# Tuning a Minibinder Against Rubrerythrin

The target is rubrerythrin from Eubacteriales, or possibly one domain of it.

Target sequence: MPDSELDILKTAIVNEMEALQFYILAAQLVKDPETKEAFTFLADEEEMHKDRLTGLYRKIAHNQPVGEVLIEETPSPHIFEPGKAKPESSSLEVSLFHICILMEKASIDFYRQAAENSRREEVKALCRQLADWENSHLEILQRIYDHLKEEWWRQQGFSAA

Starting minibinder: SRRDQEEDDEFFLRAFMRSLPRLTKYLSSLARRNPEIREKVERALEGFREEFVRSLRRNHRDQ

Here is the predicted structure of the unmutated complex.
């Protein structure tokens, strides 16, 4: 259990690298150009999170002053805009979105717990921001996943129970 | 110091190695359900590992 500020930040950085790499893979695997762009954008956001956390880690590890820590941008509410990205209802895409949702839920839980456990206001503030950030990702991914799962079931010929 | 920096690099690498089983589990499930993408998944995992190692070297050099 990470109960120091540096352990919290190390775990966060590794989690962001995992998410970053998965989003890069997802972008490579899907065919729809707008869906590729959305996954690429999610990968770019996870990289930004990783870089900010790494910067904070190093300042704390080297006992340096911590300047502005919060990310000025906000999550894009249009990652999967209605009418633009049209993911296929396929076994692959249903699986990809499901894994993305699992990763985002784990990330949210981690950041909320880290914010509660941290004793440094800078770390608490960034973790709260990142929890909210990842929650915005989860909301849109969940809506897409639910739609894709329903369409996939219909295509497989299952009757609605 | 150099020792502190080496310990930081080792901790990052160890933490990364601990996360690989989870990512590998996700990707194995994906490839099992979609065998046609297995080689693409394997290349992505190799690329991820290479990028992580490169990132550690960049961060080390920048200090």
């Amino acid at each position: 259990m990470p109960d120091s500020e540096l352990d919290i930040l190390k775990t966060a950085i590794v989690n962001e690298m995992e998410a970053l790499q998965f989003y890069i893979l997802a972008a490579q695997l899907v065919k729809d150009p707008e869906t590729k762009e959305a996954f690429t954008f999610l990968a770019d956001e996870e990289e930004m999170h990783k870089d900010r956390l790494t910067g904070l880690y190093r300042k704390i590890a080297h006992n340096q002053p911590v300047g502005e820590v919060l990310i000025e941008e906000t999550p894009s509410p249009h990652i999967f805009e209605p009418g633009k990205a049209k993911p296929e209802s396929s076994s692959l895409e249903v699986s990809l979105f499901h894994i993305c949702i699992l990763m985002e839920k784990a990330s949210i839980d981690f950041y909320r717990q880290a914010a509660e456990n941290s004793r440094r206001e800078e770390v608490k503030a960034l973790c709260r921001q990142l929890a909210d950030w990842e929650n915005s990702h989860l909301e849109i991914l969940q809506r897409i996943y639910d739609h894709l799962k329903e369409e996939w079931w219909r295509q497989q010929g299952f009757s609605a129970a | 110091s150099r020792r502190d920096q080496e310990e930081d690099d080792e901790f990052f690498l160890r933490a990364f190695m601990r996360s690989l089983p989870r990512l590998t589990k996700y990707l194995s499930s994906l490839a099992r359900r979609n065998p046609e993408i297995r080689e693409k998944v394997e290349r992505a995992l190799e690329g991820f590992r290479e990028e992580f190692v490169r990132s550690l070297r960049r961060n080390h050099r920048d200090q």

Every structure and every effect on binding described here is a computed prediction, not a measurement.

## Step 1: A15→I

A15 lies in the binder's first helix. Its contacts are unknown, because the starting design cannot be placed reliably on the target. The binder bearing A15→I is predicted to outperform the starting design and becomes the current lead. I15 packs against target K10, I13, V14 and M17. The larger, branched side chain probably gives this mostly nonpolar patch an anchor that alanine is too small to supply.

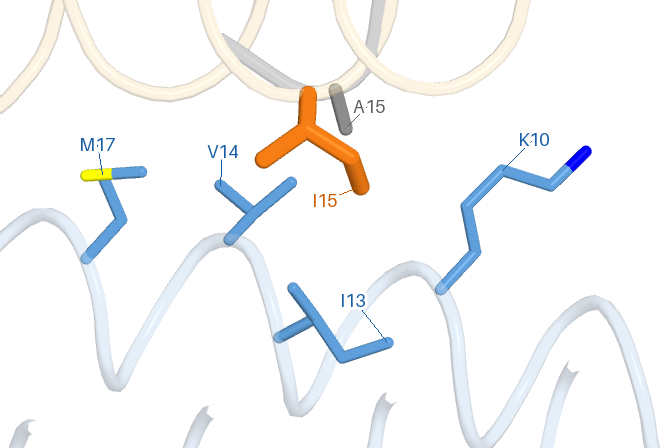
A15→I beside target K10, I13, V14 and M17, with the old binder overlaid on the new pose, the old side chain in gray, the new in orange and target residues in blue. Each close-up shows one of several predicted models, with close polar atoms joined by dashes; the text goes by what most predictions agree on, which may be fewer bonds.

## Step 2: F11→V and S29→Y

In the first helix, F11 rests against target K10, I13 and Y57, while S29 has no consistent partner. With F11→V and S29→Y, the binder is expected to hold the target more firmly, and both are kept. V11 retains K10 and Y57, Y29 reaches target I99, and binder D4 and D8 now meet target H62. Less bulk at position 11 may let the helix settle, or Y29 may add useful packing; their effects cannot be separated.

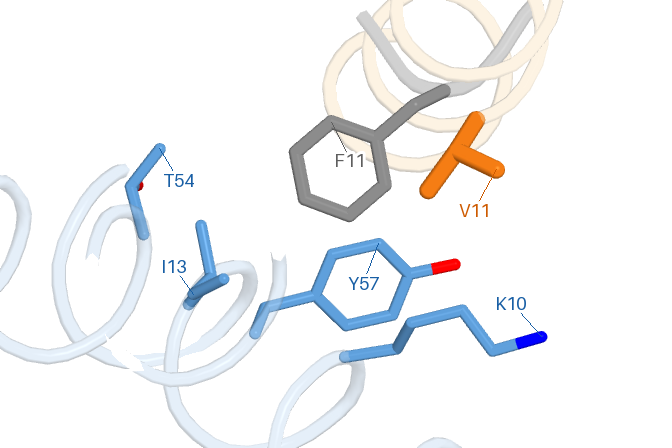
F11→V near target K10, I13, T54 and Y57.

## Step 3: N34→L and V41→L

N34, in the binder's connecting loop, hydrogen-bonds to target S91 and the backbone of L92, and also packs against L92. V41, in the second helix, grazes target L25. Introduced into the current lead, N34→L and V41→L produce a large predicted loss in binding and are discarded. No dependable pose remains. Leucine cannot reproduce asparagine's side-chain hydrogen bonds, although crowding at position 41 could also be responsible.

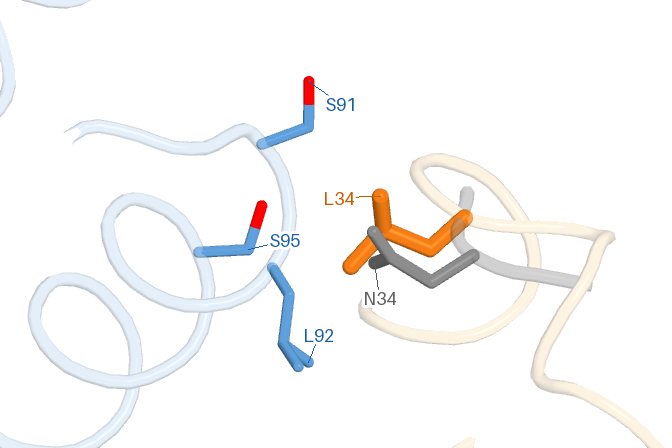
N34→L near target S91, L92 and S95.

## Step 4: F12→Y

F12, in the first helix, lies against target T54, Y57 and R58. By the model's reckoning, the F12→Y variant is a much weaker binder than the current lead, which stands. The binding arrangement becomes uncertain. Since the only addition is a hydroxyl group, the site probably lacks either room or a hydrogen-bonding partner for it.

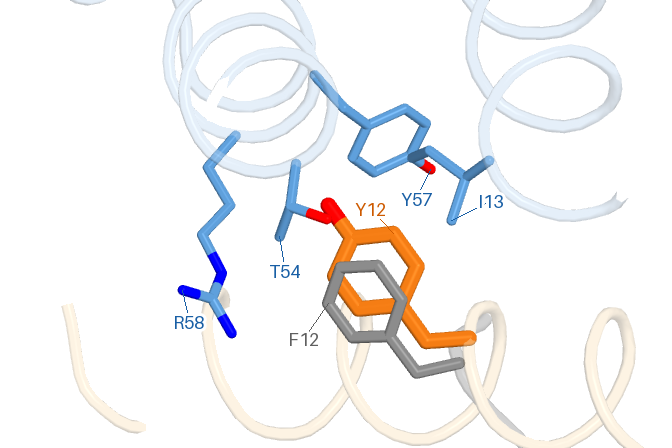
F12→Y, overlaid on the earlier pose, with target I13, T54, Y57 and R58.

## Step 5: D8→W

One helical turn earlier, D8 forms a salt bridge with target R58 and both packs against and hydrogen-bonds to target H62. With D8→W installed, the design is predicted to prove a far inferior binder, so D8 stays. The variant has no well-defined pose. Tryptophan removes the negative charge and adds a bulky ring, and either could disrupt this polar site.

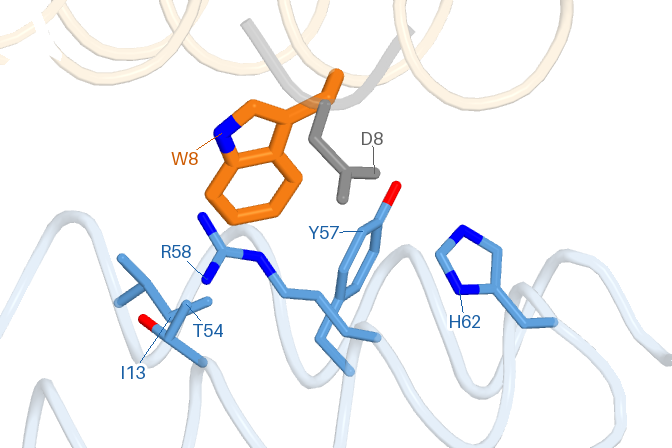
D8→W near target Y57, R58 and H62.

## Step 6: I15→R and R18→Y

I15 packs against target K10, I13 and V14. Further along the first helix, R18 hydrogen-bonds to target T11 and touches V14. The binder bearing I15→R and R18→Y is predicted to underperform the current lead by a wide margin and is rejected. R15 brings a positive charge close to target K10, Y18 finds no stable partner, and binder D8 stops packing against H62. Replacing a nonpolar anchor with a repulsive charge is a plausible cause, though position 18 may contribute.

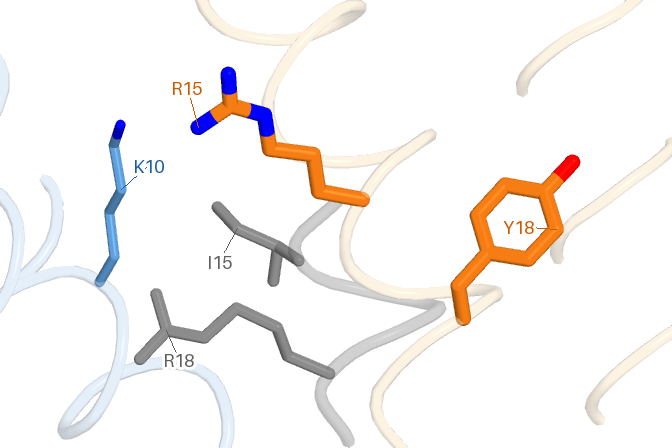
I15→R and R18→Y with target K10, the old binder overlaid on the new pose.

## Step 7: R33→S

R33, at the end of the first helix, only brushes target S91 and S95. With R33→S, the binder is expected to hold the target about as firmly, and the current lead is unchanged. S33 makes no lasting contact, which suggests that the arginine's marginal interactions contribute little.

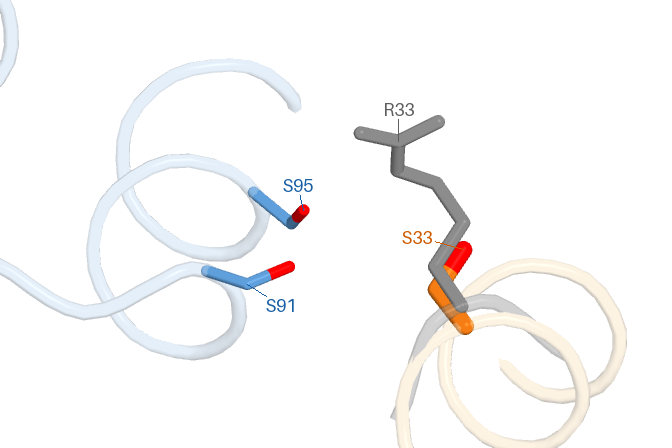
R33→S near target S91 and S95.

## Step 8: N59→A

N59 sits late in the second helix, with no regular target contact. Introduced into the current lead, N59→A produces a predicted gain in binding and is carried forward. A59 has no steady partner either, while binder Y29 loses its packing against target I99 and binder N34 its hydrogen bond to S91. The contacts do not explain the gain. Alanine favors helices more than asparagine does, so it may stabilize the binder itself.

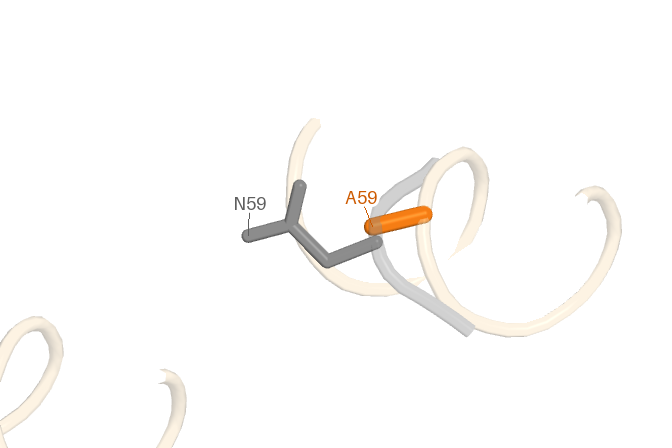
N59→A, with no target residue close enough to be drawn.

## Step 9: E7→Y and R22→E

In the first helix, E7 skims target H62. R22 hydrogen-bonds to target N15 and packs against target E18, forming a salt bridge with it. By the model's reckoning, the variant with E7→Y and R22→E is a much weaker binder than the current lead, and neither is kept. It cannot be positioned with confidence. The likelier cause is the charge reversal, which would set a glutamate against E18, but the tyrosine is not cleared.

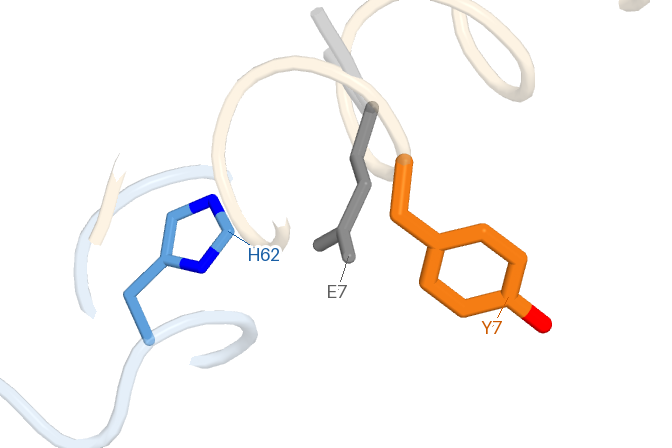
E7→Y, overlaid on the earlier pose, beside target H62.

## Step 10: Y29→M and N34→L

Y29 now makes only glancing contact with target S95 and I99, and loop residue N34 packs against target L92. With Y29→M and N34→L installed, the design is predicted to prove a far inferior binder and is set aside. It lacks a reliable pose. N34→L also appears in step 3, making it the common suspect, although it is never tested alone. With its hydrogen bond to S91 already gone, asparagine may matter chiefly for shaping the loop.

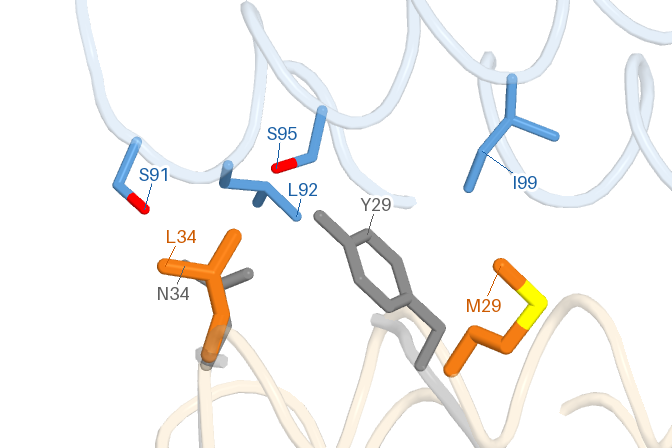
N34→L and Y29→M, overlaid on the earlier pose, with target S91, L92, S95 and I99.

## Step 11: D4→E and L23→F

In the first helix, D4 touches target H62, and L23 packs against target Q21 and F22. The binder bearing D4→E and L23→F is predicted to outperform the current lead and replaces it. E4 has no steady contact, whereas F23 keeps Q21 and F22 and extends to E18. The pose shifts: binder D8 leaves target R58 and H62 for a salt bridge with K10 and a hydrogen bond to Y57, and binder F12 gains K10. The broader ring may fill its site better, but either substitution could drive the rearrangement.

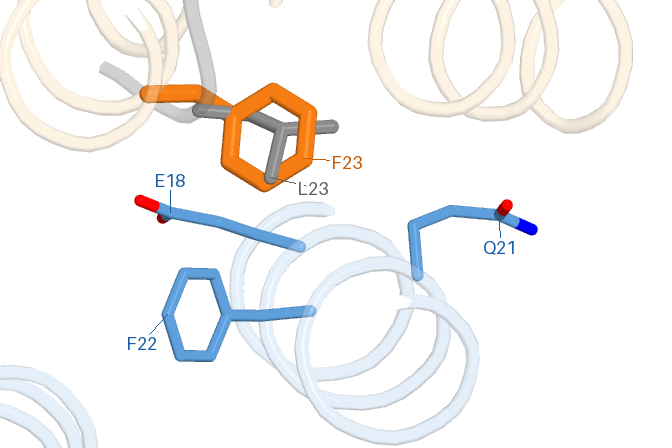
L23→F among target E18, Q21 and F22.

## Step 12: I37→S and F48→A

Loop residue I37 packs against target L29 and L92, while F48, in the second helix, spans target V14, M17, E18 and Q21. With I37→S and F48→A, the binder is expected to hold the target far less firmly, so both are dropped. S37 keeps only L92, and A48 merely grazes Q28. The pose moves, returning binder D8 to target R58 and H62. Both substitutions remove nonpolar bulk, which probably leaves the interface underpacked.

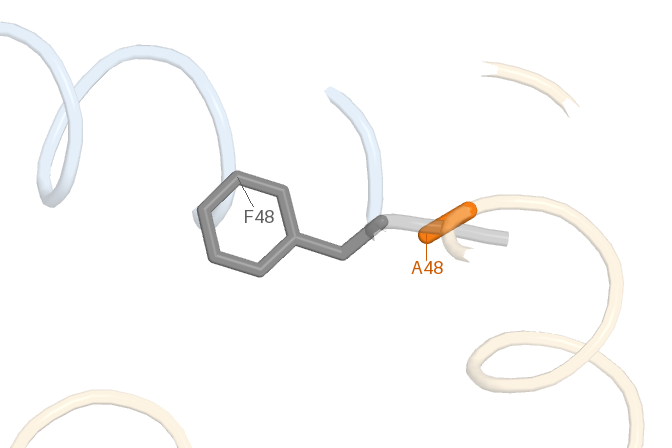
F48→A, with the old binder overlaid on the new pose and no target residue close enough to be drawn.

## Step 13: F16→I

F16, in the first helix, has only slight contact with target V14. Introduced into the current lead, F16→I produces a large predicted loss in binding and is not retained. I16 packs against V14, but binder F12 and F48 both lose that residue. The phenylalanine may therefore act as a support that keeps other interface side chains in position.

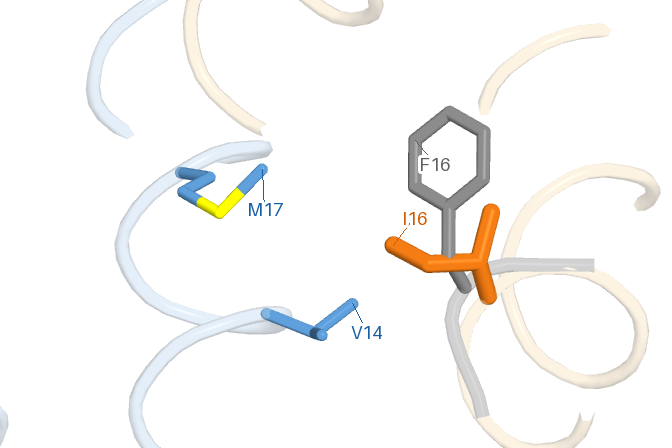
F16→I near target V14 and M17.

## Step 14: R33→Y and R58→K

R33 now hydrogen-bonds to target S91, and binder R58, in the second helix, lies near the like charge of target K50. By the model's reckoning, the variant with R33→Y and R58→K is about as good a binder as the current lead, which remains in place. Neither new side chain has a stable partner, though binder D62 gains a salt bridge with target R58. Small effects may cancel, and position 33 again appears tolerant.

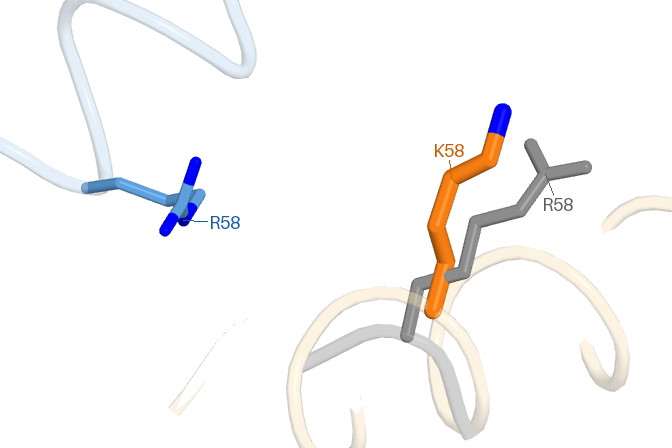
Binder R58→K shown with the target's own R58.

## Step 15: S19→A and L27→V

In the first helix, S19 hydrogen-bonds to target E18, and L27 packs against target F22. With S19→A and L27→V installed, the design is predicted to prove a superior binder and becomes the current lead. A19 lightly touches V14 and E18, and V27 contacts both F22 and L25. Binder K40 gains a hydrogen bond to the backbone of target Q28, while binder F48 loses V14. Smaller side chains may let the helices sit closer, though neither substitution can be credited alone.

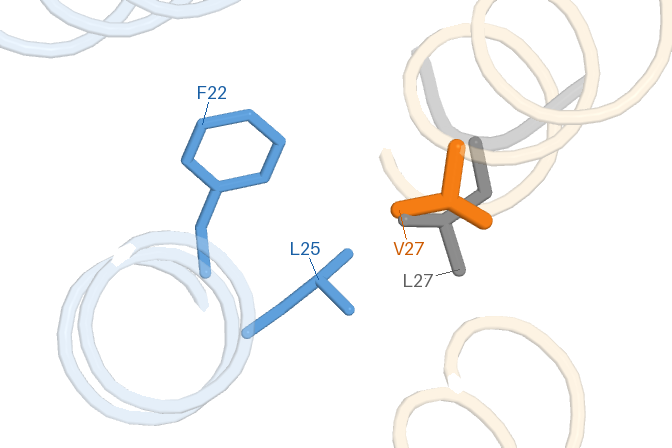
L27→V beside target F22 and L25.

## Step 16: I15→L and R18→E

I15 now packs against target K10, T11 and V14, while R18 no longer has a consistent partner. The binder bearing I15→L and R18→E is predicted to perform like the current lead and is not adopted. L15 keeps K10 and T11, and binder E18 stays unengaged. Binder R33 and E51 pick up target S91 and Q21, respectively, while binder F12 loses V14. Leucine seems to preserve enough nonpolar packing, and position 18 appears to matter little in this pose.

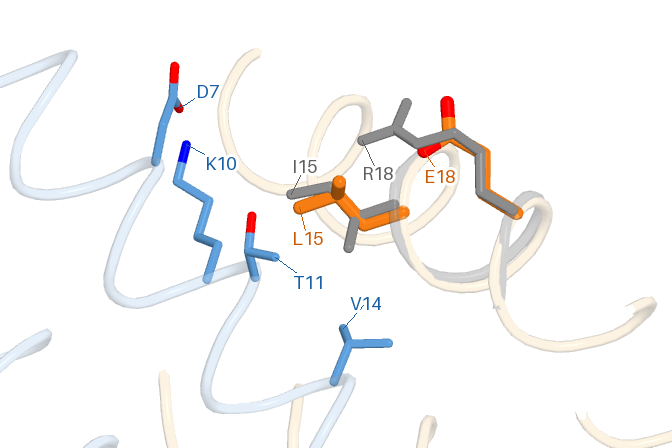
I15→L and R18→E near target D7, K10, T11 and V14.

## Step 17: I15→L and V41→M

I15 again starts against target K10, T11 and V14, and V41, in the second helix, is just within reach of target L25. With I15→L and V41→M, the binder is expected to hold the target much less firmly, and the pair is rejected. L15 trades T11 for I13, and M41 packs against L25 and L29. The pose shifts, breaking binder D8's links to target K10 and Y57 in favor of R58 and H62. Because I15→L is tolerated in step 16, the longer methionine is the likelier cause, perhaps wedging the binder out of position.

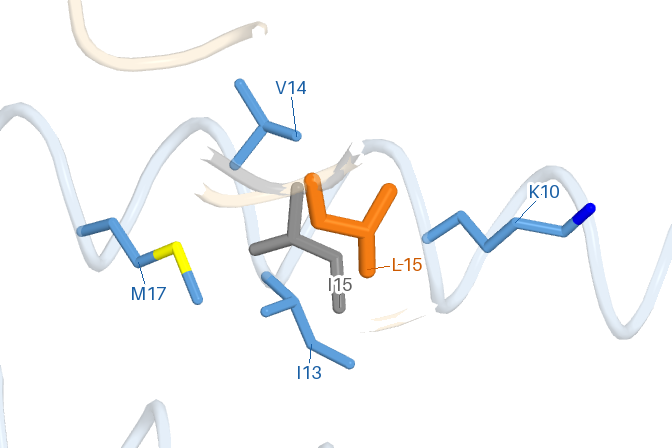
I15→L with target K10, I13, V14 and M17, the old binder overlaid on the new pose.

## The resulting design

The best design is the one from step 15, carrying D4→E, F11→V, A15→I, S19→A, L23→F, L27→V, S29→Y and N59→A. It is predicted to bind far better than the starting design, with a confidently modelled interface.

Final sequence: SRREQEEDDEVFLRIFMRALPRFTKYVSYLARRNPEIREKVERALEGFREEFVRSLRRAHRDQ

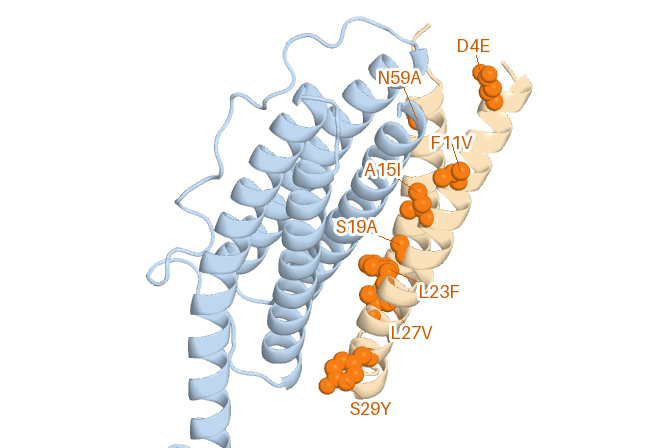
The whole final complex, with the target in pale blue, the binder in pale orange and side chains that differ from the start as orange spheres.

## What this target wants from a binder

The predictions favor a largely nonpolar face spread across both helices. Binder V11, F12 and I15 together cover target K10, I13, V14 and Y57, with phenylalanine preferred to tyrosine at position 12 and isoleucine or leucine suiting position 15. Binder F23 and V27 meet target F22, and F48 and F52 cover target M17. Binder Y26 and L30, neither of which is varied, pack around target I99, while I37 joins target L29 and L92.

Complementary charges accompany this packing: binder D8 pairs with target K10, binder R22 with target E18, and binder E51 with target K50. The predictions also favor F16 and A59, whose benefits may be indirect. Positions 18 and 33 appear more forgiving in the later designs.

The changes to avoid are tryptophan at binder position 8, tyrosine at 12 and isoleucine at 16. Paired substitutions also caution, less conclusively, against a positive charge at 15, a negative charge at 22, leucine at 34, larger side chains at 41 and smaller ones at 37 and 48. Throughout, the predictions favor side chains that preserve the fit of the whole interface over those that only add a local contact.